# Fitting a nanobody to a prohead protease

The surface this nanobody covers on a Clostridiaceae prohead protease is a patch of beta strands bordered by loops and a little helix. It mixes nonpolar side chains with charged ones, and it exposes backbone atoms that can form hydrogen bonds.

Target sequence: MIMREKLKKDLFDKRITDIVANRIYLIHVPEGEECGDIYIEYMFYNKSKTDYSSNRALYRKHYIQIDIFSIGDFTDLENALEEVLQEKGYCDIESVDGFEEKTKLYTLKYRCTYKERLNA

Starting nanobody, 122 residues: QVQLVETGGGLVQAGGSLRLSCAASGNIDSDYVMGWYRQAPGKQRELVAAITYDGFTGYADSVQGRFTISRDNAKNAVYLQMNSLTPEDTAVYFCNAHERLGPPGYKREFYWGQGTQVTVSS

Here is the predicted structure of the unmutated complex.
């Protein structure tokens, strides 16, 4: 399964979609669509800069950012996301919360990794 | 206000490569996502690739593994390296920039270049 397809599938877990419905977007909310009260964006660090040089790798390490945006409380979503990420095999899970003064949005930025087995 | 100018389009044979460039003028900062969209005749404009200020990316399924987006924040520029081109990649390619975040109910403005034609012959 392509990593992007796997991450999308994992994020569409019921524990998450009960909170954000279908508001789970690759990199950005599409043009013409309004930003909702609570939603998720996910994205990947450009792997081509780091992984081409190893002939000995038994796996490929993917670097992922998953952002929660909310006008208010996101504790239930935070708990759901962490539970899903741990359950689905994501590692090195770290988060930083913040508040964007320009938009008045609370933000929670997760960074994590996933090790894809290359010779399965 | 943001103005975007694309270069690098043209005619190329199937299997070939092209590199598109887009220079932004105006106030592009860390709040902006830059990217490339394309529109074939009779079709709606579709996302090809987008990149954040910090270098995180998203690609359409149809181009994953063949196209690479990159960004030079010092030059306010975004690039699209297109490899293994097929006739289905023929379209006008548009550079795009928009603010990443907006409050609820806010429709973010998408800034567009004039487009550059890419034609892939069989």

Of the nanobody's binding loops, CDR2 lies against the strands around target I27 and F44, CDR3 stretches between target E31 and T103, and CDR1 reaches target K102. All structures and binding effects here come from a computer model, with nothing measured in the lab.

Each mutant is compared with the reference, the best design so far, which at first is the starting nanobody. Residues belong to the nanobody unless marked as the target's.

## 1. What does F56->G/G102->A do?

F56 in CDR2 rests against target M43, F44, Y45, Q65 and R111. G102 in CDR3 only grazes target C35, Y39, T103 and L105.

Result: Predicted affinity increases, and this mutant becomes the reference. Both new residues make only light contact, while R108 gains contact with target C35 and E99 loses its salt bridge to target K102. The ring may have been crowding the strands, or alanine may steady CDR3, but the pair cannot separate these ideas.

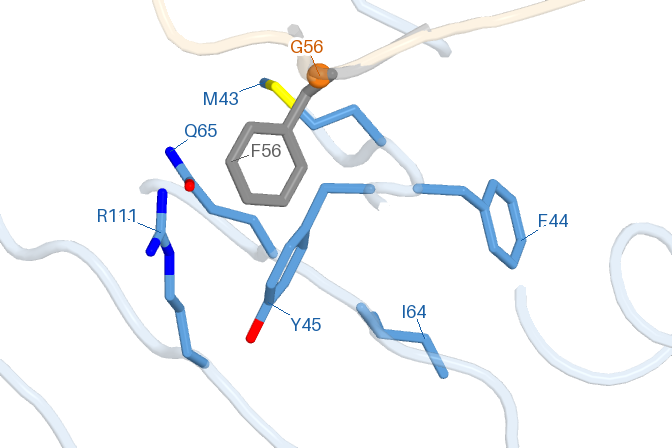
F56->G beside target M43, F44, Y45, Q65 and R111, with the old side chain gray, the new one orange and target residues blue. Throughout, dashed lines are the polar contacts of just the one model drawn; a bond that most other predictions lack is treated as absent in the text.

## 2. How does D31->P/G105->A fare?

D31 in CDR1 forms a salt bridge with target K102, and G105 in CDR3 shares a backbone hydrogen bond with target C35.

Result: Predicted binding is about the same, so the reference stays. Both interactions disappear, but E99 regains target K102, L101 meets target L105 and A102 meets target V29, which may compensate.

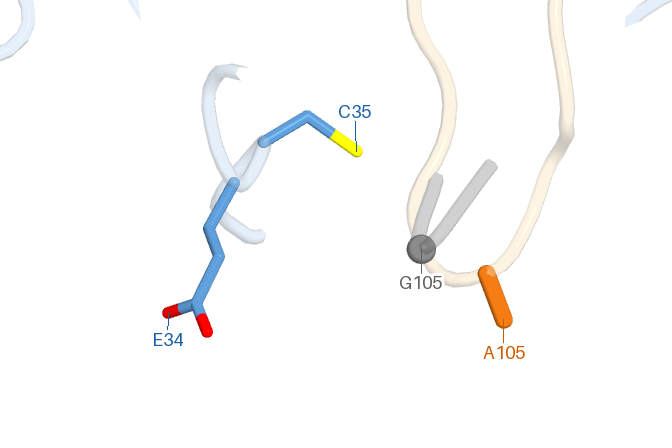
G105->A near target E34 and C35.

## 3. What follows from K107->G/F110->E?

In CDR3, K107 lies against target G32 and E34, and F110 against target P30 and E31.

Result: The predicted loss is large, and the mutant is dropped. The nanobody can no longer be placed reliably on the target, so its contacts cannot be read. A negative charge near target E31 may be unfavorable, and glycine may loosen the loop.

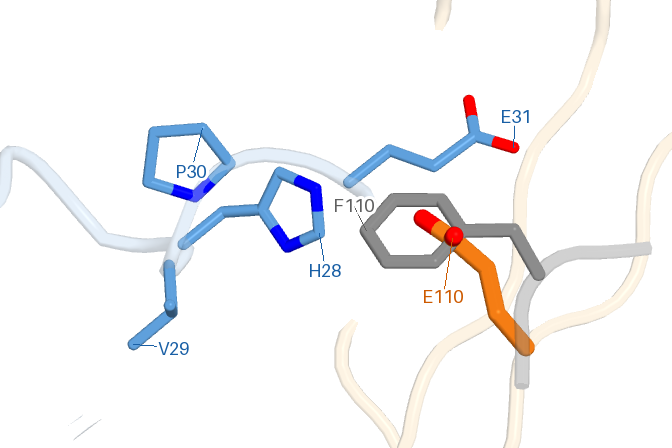
F110->E with target H28, V29, P30 and E31.

## 4. What is the effect of D54->I?

D54 in CDR2 has only a glancing contact with target R111.

Result: Predicted binding is much weaker, and D54 stays. Isoleucine merely brushes target Q65 and R111, and T52 loses contact with target I27. An acid probably suits the neighborhood of a positive arginine better than a greasy side chain does, even without close contact.

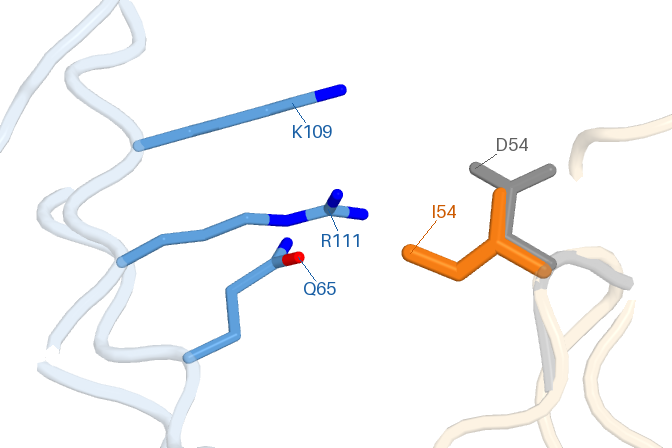
D54->I near target Q65, K109 and R111.

## 5. What happens with P103->G?

P103 in CDR3 sets its rigid ring against target T103.

Result: This is a predicted gain, and G103 joins the reference. Glycine itself hardly meets the target, but its neighbors rearrange. E99 pairs with target K102, R100 hydrogen-bonds to the backbone of target I27, and A102 contacts target V29, while G105 and Y106 give up their backbone bonds to target C35. Added flexibility may let the loop settle more comfortably.

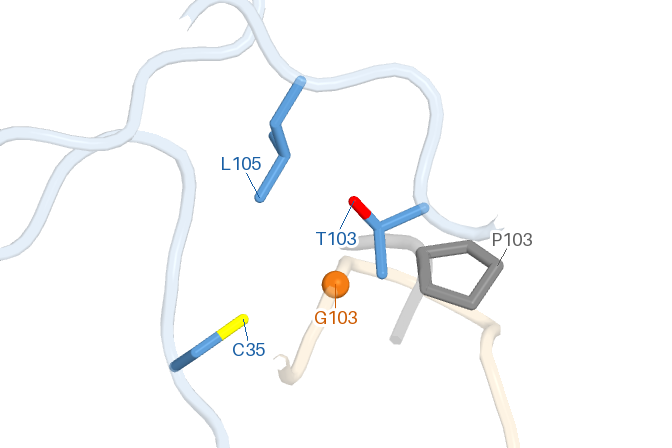
P103->G beside target C35, T103 and L105.

## 6. How does D29->E/T52->W compare?

D29 in CDR1 just reaches target K102, and T52 in CDR2 sits against target M43.

Result: Predicted affinity decreases sharply, and neither substitution is kept. Yet E29 forms a salt bridge with target K102, and W52 contacts target I27, M43 and Q65. R100 does lose its bond to target I27, perhaps through crowding by tryptophan, but the contacts alone explain little.

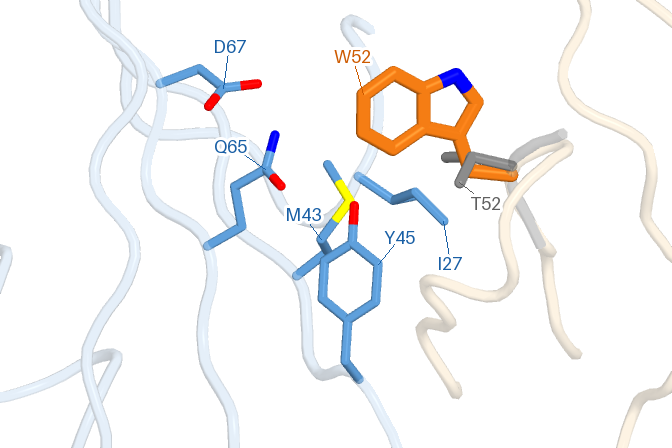
T52->W among target I27, M43, Y45 and Q65.

## 7. What does T57->Q/G58->R change?

T57 in CDR2 hydrogen-bonds to the backbone of target F44 through both its backbone and its side chain. G58 skims target L26 and I27.

Result: Predicted binding is weaker, so the reference holds. R58 lies along target L26, I27 and H28, but Q57 loses the bonds to target F44, and A50 leaves target I27. The long arginine may push CDR2 out of its backbone pairing.

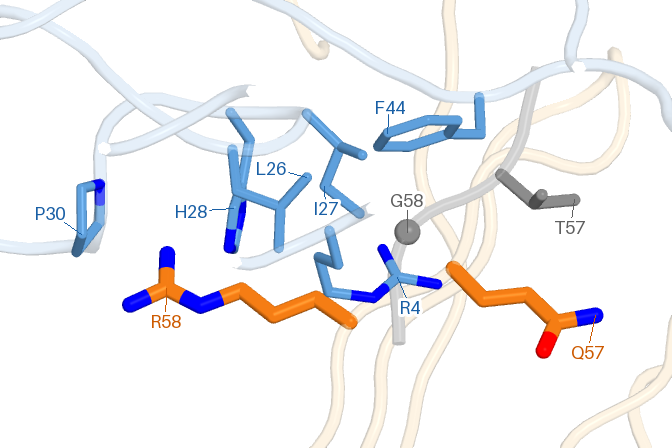
T57->Q/G58->R with target L26, I27, H28 and F44.

## 8. Where does A50->F/G58->Y lead?

Both CDR2 residues are small: A50 rests on target I27, and G58 lightly meets target L26 and I27.

Result: The pair is predicted to be very harmful and is discarded. F50 contacts target I27 and H28, and Y58 contacts target R4 and L26, but T57 loses its side-chain bond to target F44. The rings may prop apart surfaces that fit best close together.

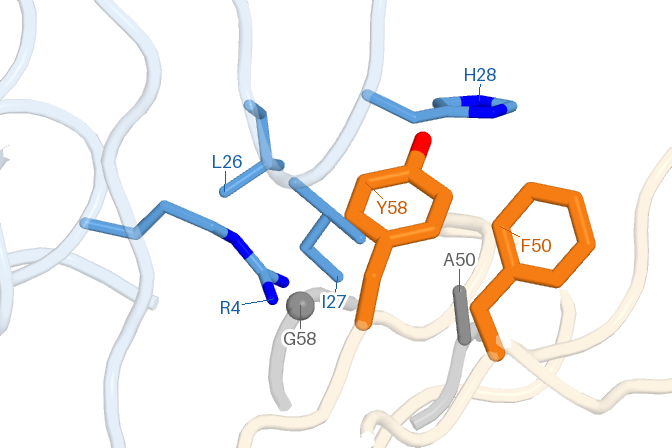
A50->F/G58->Y beside target R4, L26, I27 and H28.

## 9. What comes of D31->E/A102->P?

D31 pairs with target K102. In CDR3, A102 nestles against target V29 and C35, and its backbone hydrogen-bonds to target Y39.

Result: Predicted affinity decreases, leaving the reference unchanged. The longer acid loses the salt bridge. P102 keeps the same neighbors but lacks the hydrogen bond, plausibly because proline has no backbone NH to donate. Either substitution could contribute.

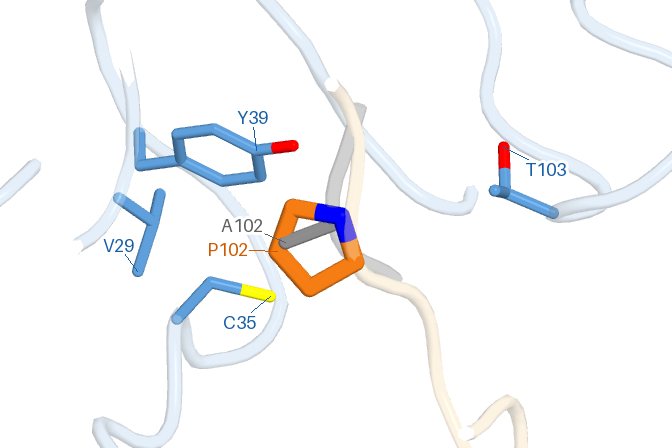
A102->P among target V29, C35, Y39 and T103.

## 10. How does T57->I/Y59->W fare?

In CDR2, T57 bonds to the backbone of target F44, while Y59 only brushes target R4 and L26.

Result: Predicted binding is stronger, and both substitutions enter the reference. I57 keeps the backbone pairing, and W59 lies against target R4 and F44. D54 now hydrogen-bonds to target Y45 and forms a salt bridge with target R111, and framework Q64 reaches target I2. Together the substitutions seem to seat CDR2 better, with tryptophan offering a broad face to arginine and phenylalanine.

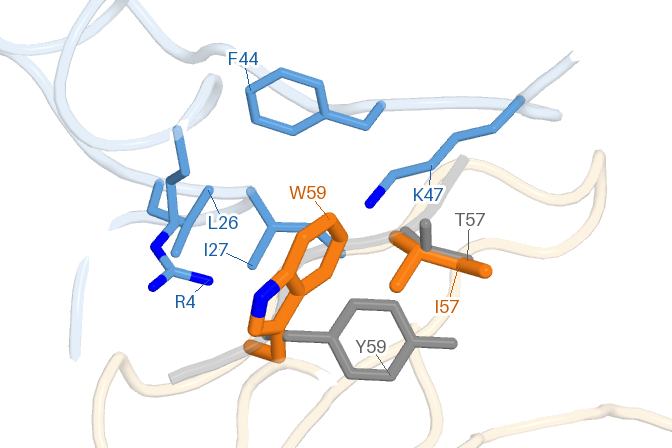
T57->I/Y59->W near target R4, L26, I27 and F44.

## 11. What does I57->W do?

I57 in CDR2 pairs backbone to backbone with target F44.

Result: There is a predicted loss, so I57 stays. Tryptophan preserves the pairing and adds contact with target F44, but D54 loses its links to target Y45 and R111. Making room for the ring probably shifts the loop.

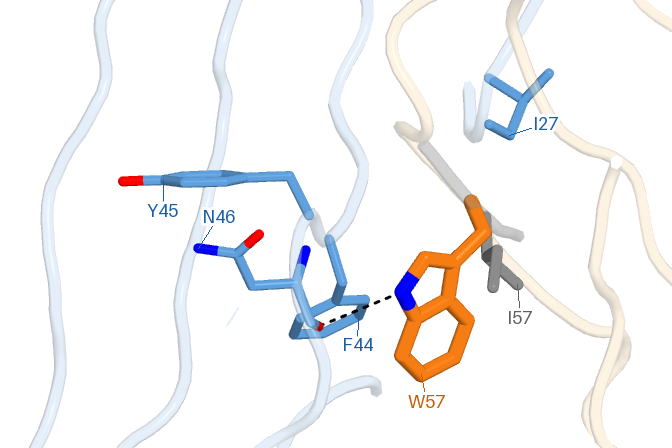
I57->W beside target I27, F44, Y45 and N46.

## 12. What happens with G103->N/R108->P?

In CDR3, G103 grazes target C35, T103 and L105. R108 lies on target V29 and hydrogen-bonds to the backbone of target V29 and P30.

Result: Predicted affinity falls steeply, and the pair is dropped. N103 bonds to the backbone of target T103 and touches target L105, but P108 makes no lasting contact. Losing arginine's hydrogen bonds is a plausible cause, though replacing the flexible glycine may also matter.

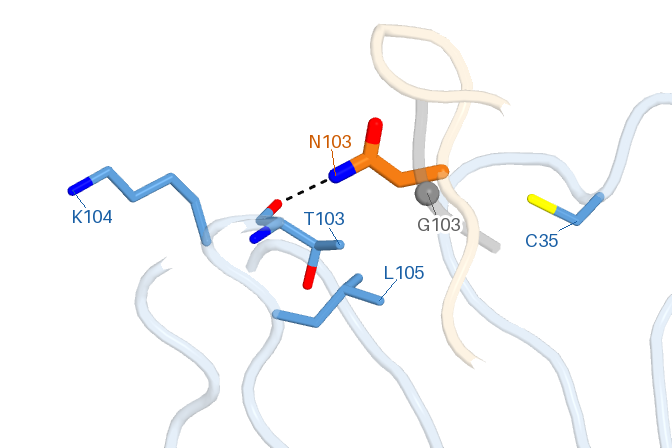
G103->N with target C35, T103, K104 and L105.

## 13. What is the effect of D29->N?

D29 in CDR1 sits at the rim of the interface, in faint contact with target K102.

Result: The substitution is predicted to be harmless, but brings no gain and is not kept. N29 has no persistent target contact, suggesting that the charge here contributes little.

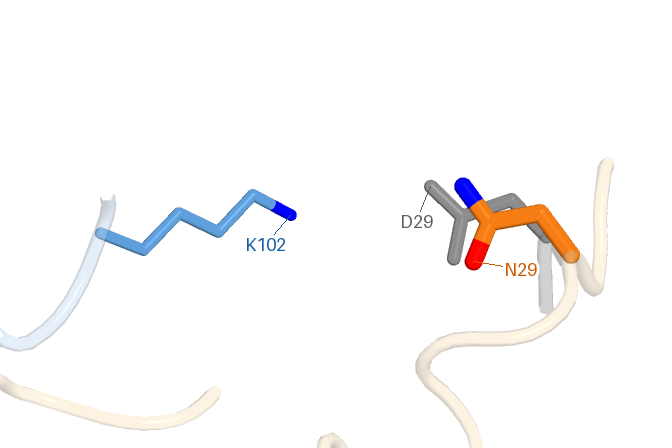
D29->N near target K102.

## 14. How does L101->H compare?

L101 in CDR3 leans on target F69 and E100.

Result: Predicted affinity is essentially unchanged, and the reference keeps leucine. Histidine meets the same residues, and R100 adds contact with target M43. This partly aromatic, partly charged spot seems to accept either medium-sized side chain.

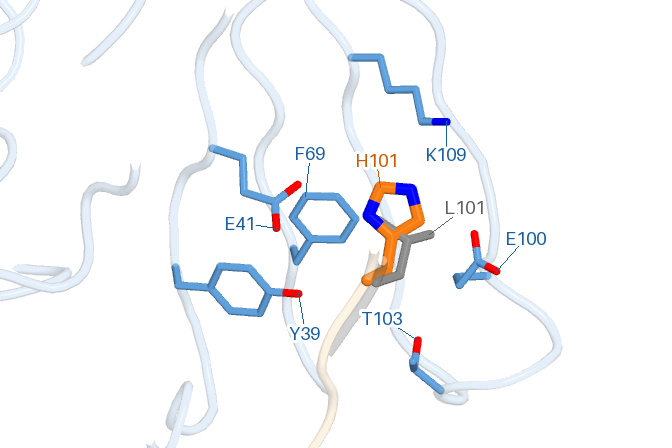
L101->H among target Y39, E41, F69 and E100.

## 15. What follows from G103->Q/F110->M?

Within CDR3, G103 lightly meets target C35, T103 and L105, and F110 rests against target E31.

Result: The pair is predicted to be harmful and is set aside. Q103 contacts target T103, and M110 still reaches target E31. Farther away, D54 trades target Y45 and R111 for target K109, and W59 leaves target R4. The CDR3 substitutions may therefore disturb how CDR2 sits.

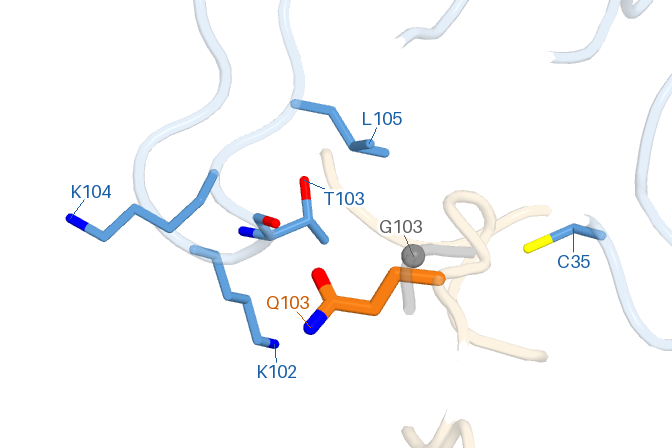
G103->Q beside target C35, K102, T103 and L105.

## 16. What does P104->R change?

P104 in CDR3 makes a nonpolar contact with target I71.

Result: Predicted binding holds about level, and P104 stays. Arginine exchanges that contact for a salt bridge with target D37, apparently an even trade.

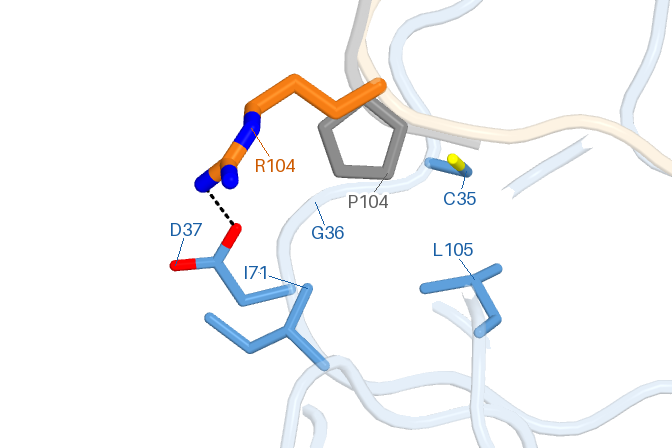
P104->R near target G36, D37 and I71.

## 17. Where does G103->R/R108->Y lead?

G103 skims target C35, T103 and L105, while R108, further along CDR3, holds the backbone of target V29 and P30.

Result: A large predicted loss leaves the reference in place. R103 engages target T103 and L105, and Y108 bonds to target P30 but loses target V29. D31 parts from target K102, and D54 from target Y45. As in mutant 12, bulk at position 103 may distort the loop, or the replacement at 108 may fail to match arginine's grip.

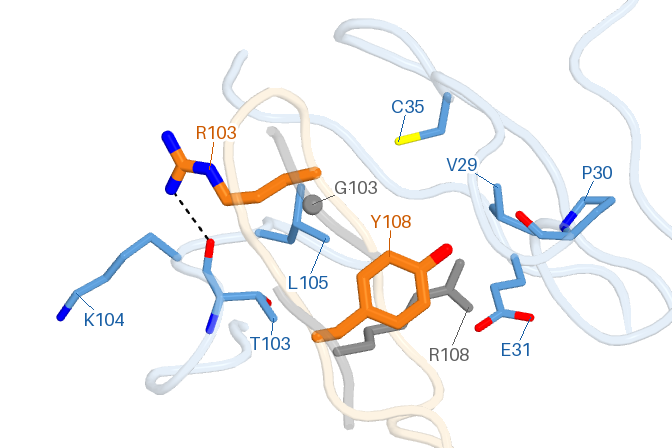
G103->R/R108->Y with target V29, P30, T103 and L105.

## 18. What comes of A50->Y/G55->Y?

In CDR2, A50 sits on target I27, and G55 brushes target F44 and Y45.

Result: Predicted binding is far weaker, and neither tyrosine is kept. Y50 still contacts target I27, and Y55 scarcely reaches target Y45 and N46. D54 loses its bond to target Y45, and W59 loses target R4, suggesting that the added bulk unseats CDR2.

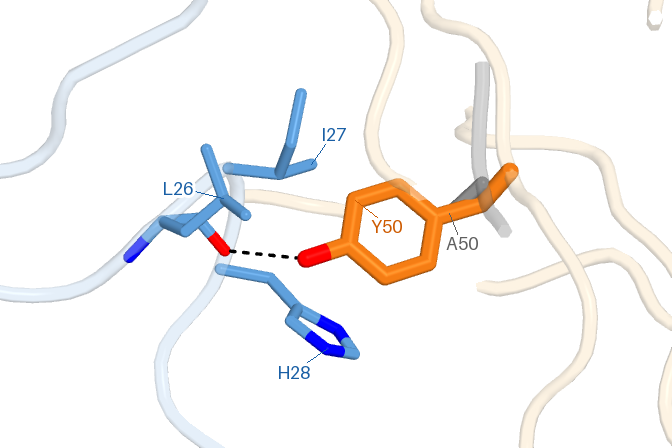
A50->Y beside target L26, I27 and H28.

## The best design

Mutant 10 is the best overall. It carries F56->G/T57->I/Y59->W/G102->A/P103->G, and its predicted binding is far stronger than the starting nanobody's.

Final sequence: QVQLVETGGGLVQAGGSLRLSCAASGNIDSDYVMGWYRQAPGKQRELVAAITYDGGIGWADSVQGRFTISRDNAKNAVYLQMNSLTPEDTAVYFCNAHERLAGPGYKREFYWGQGTQVTVSS

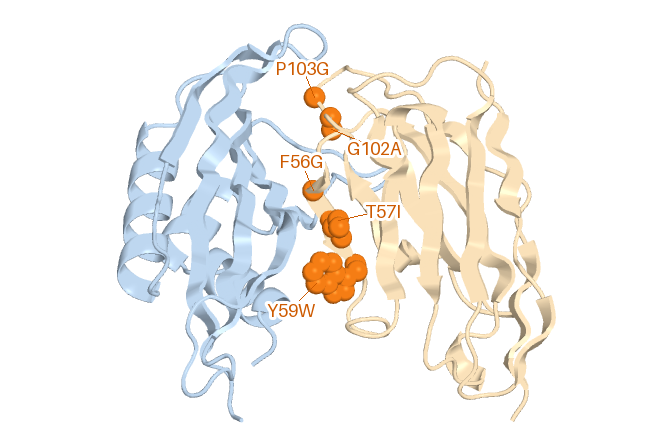
The whole final complex, with the target pale blue, the nanobody pale orange and the side chains that differ from the start as orange spheres.

## What this target wants from a binder

Along the strands, the predictions favor a close-fitting CDR2. Position 57 pairs its backbone with target F44 and does better as isoleucine than as tryptophan. A broad aromatic at 59 meets target R4 and F44, and an acid at 54 engages target Y45 and R111. Positions 50, 52, 55, 56 and 58 appear best kept small, although each was changed only alongside another substitution.

In CDR3, the predictions favor alanine at 102, with its backbone bonded to target Y39, and glycine at 103, the only gain traced to a single substitution. The favored design also keeps R108 on the backbone of target V29 and P30, and F110 against target E31. Other contacts look important but are untested: R100 with target E41 and D67, E99 with target K102, and Y37 and H98 with target H28. There is room for asparagine at 29, histidine at 101 or arginine at 104.

The predictions argue against crowding CDR2, making position 54 nonpolar, and replacing G103 with R108 or K107 with F110 as pairs of positions. Several mutants add local contacts yet lose predicted affinity, so a new side chain is best judged by what happens across the whole interface.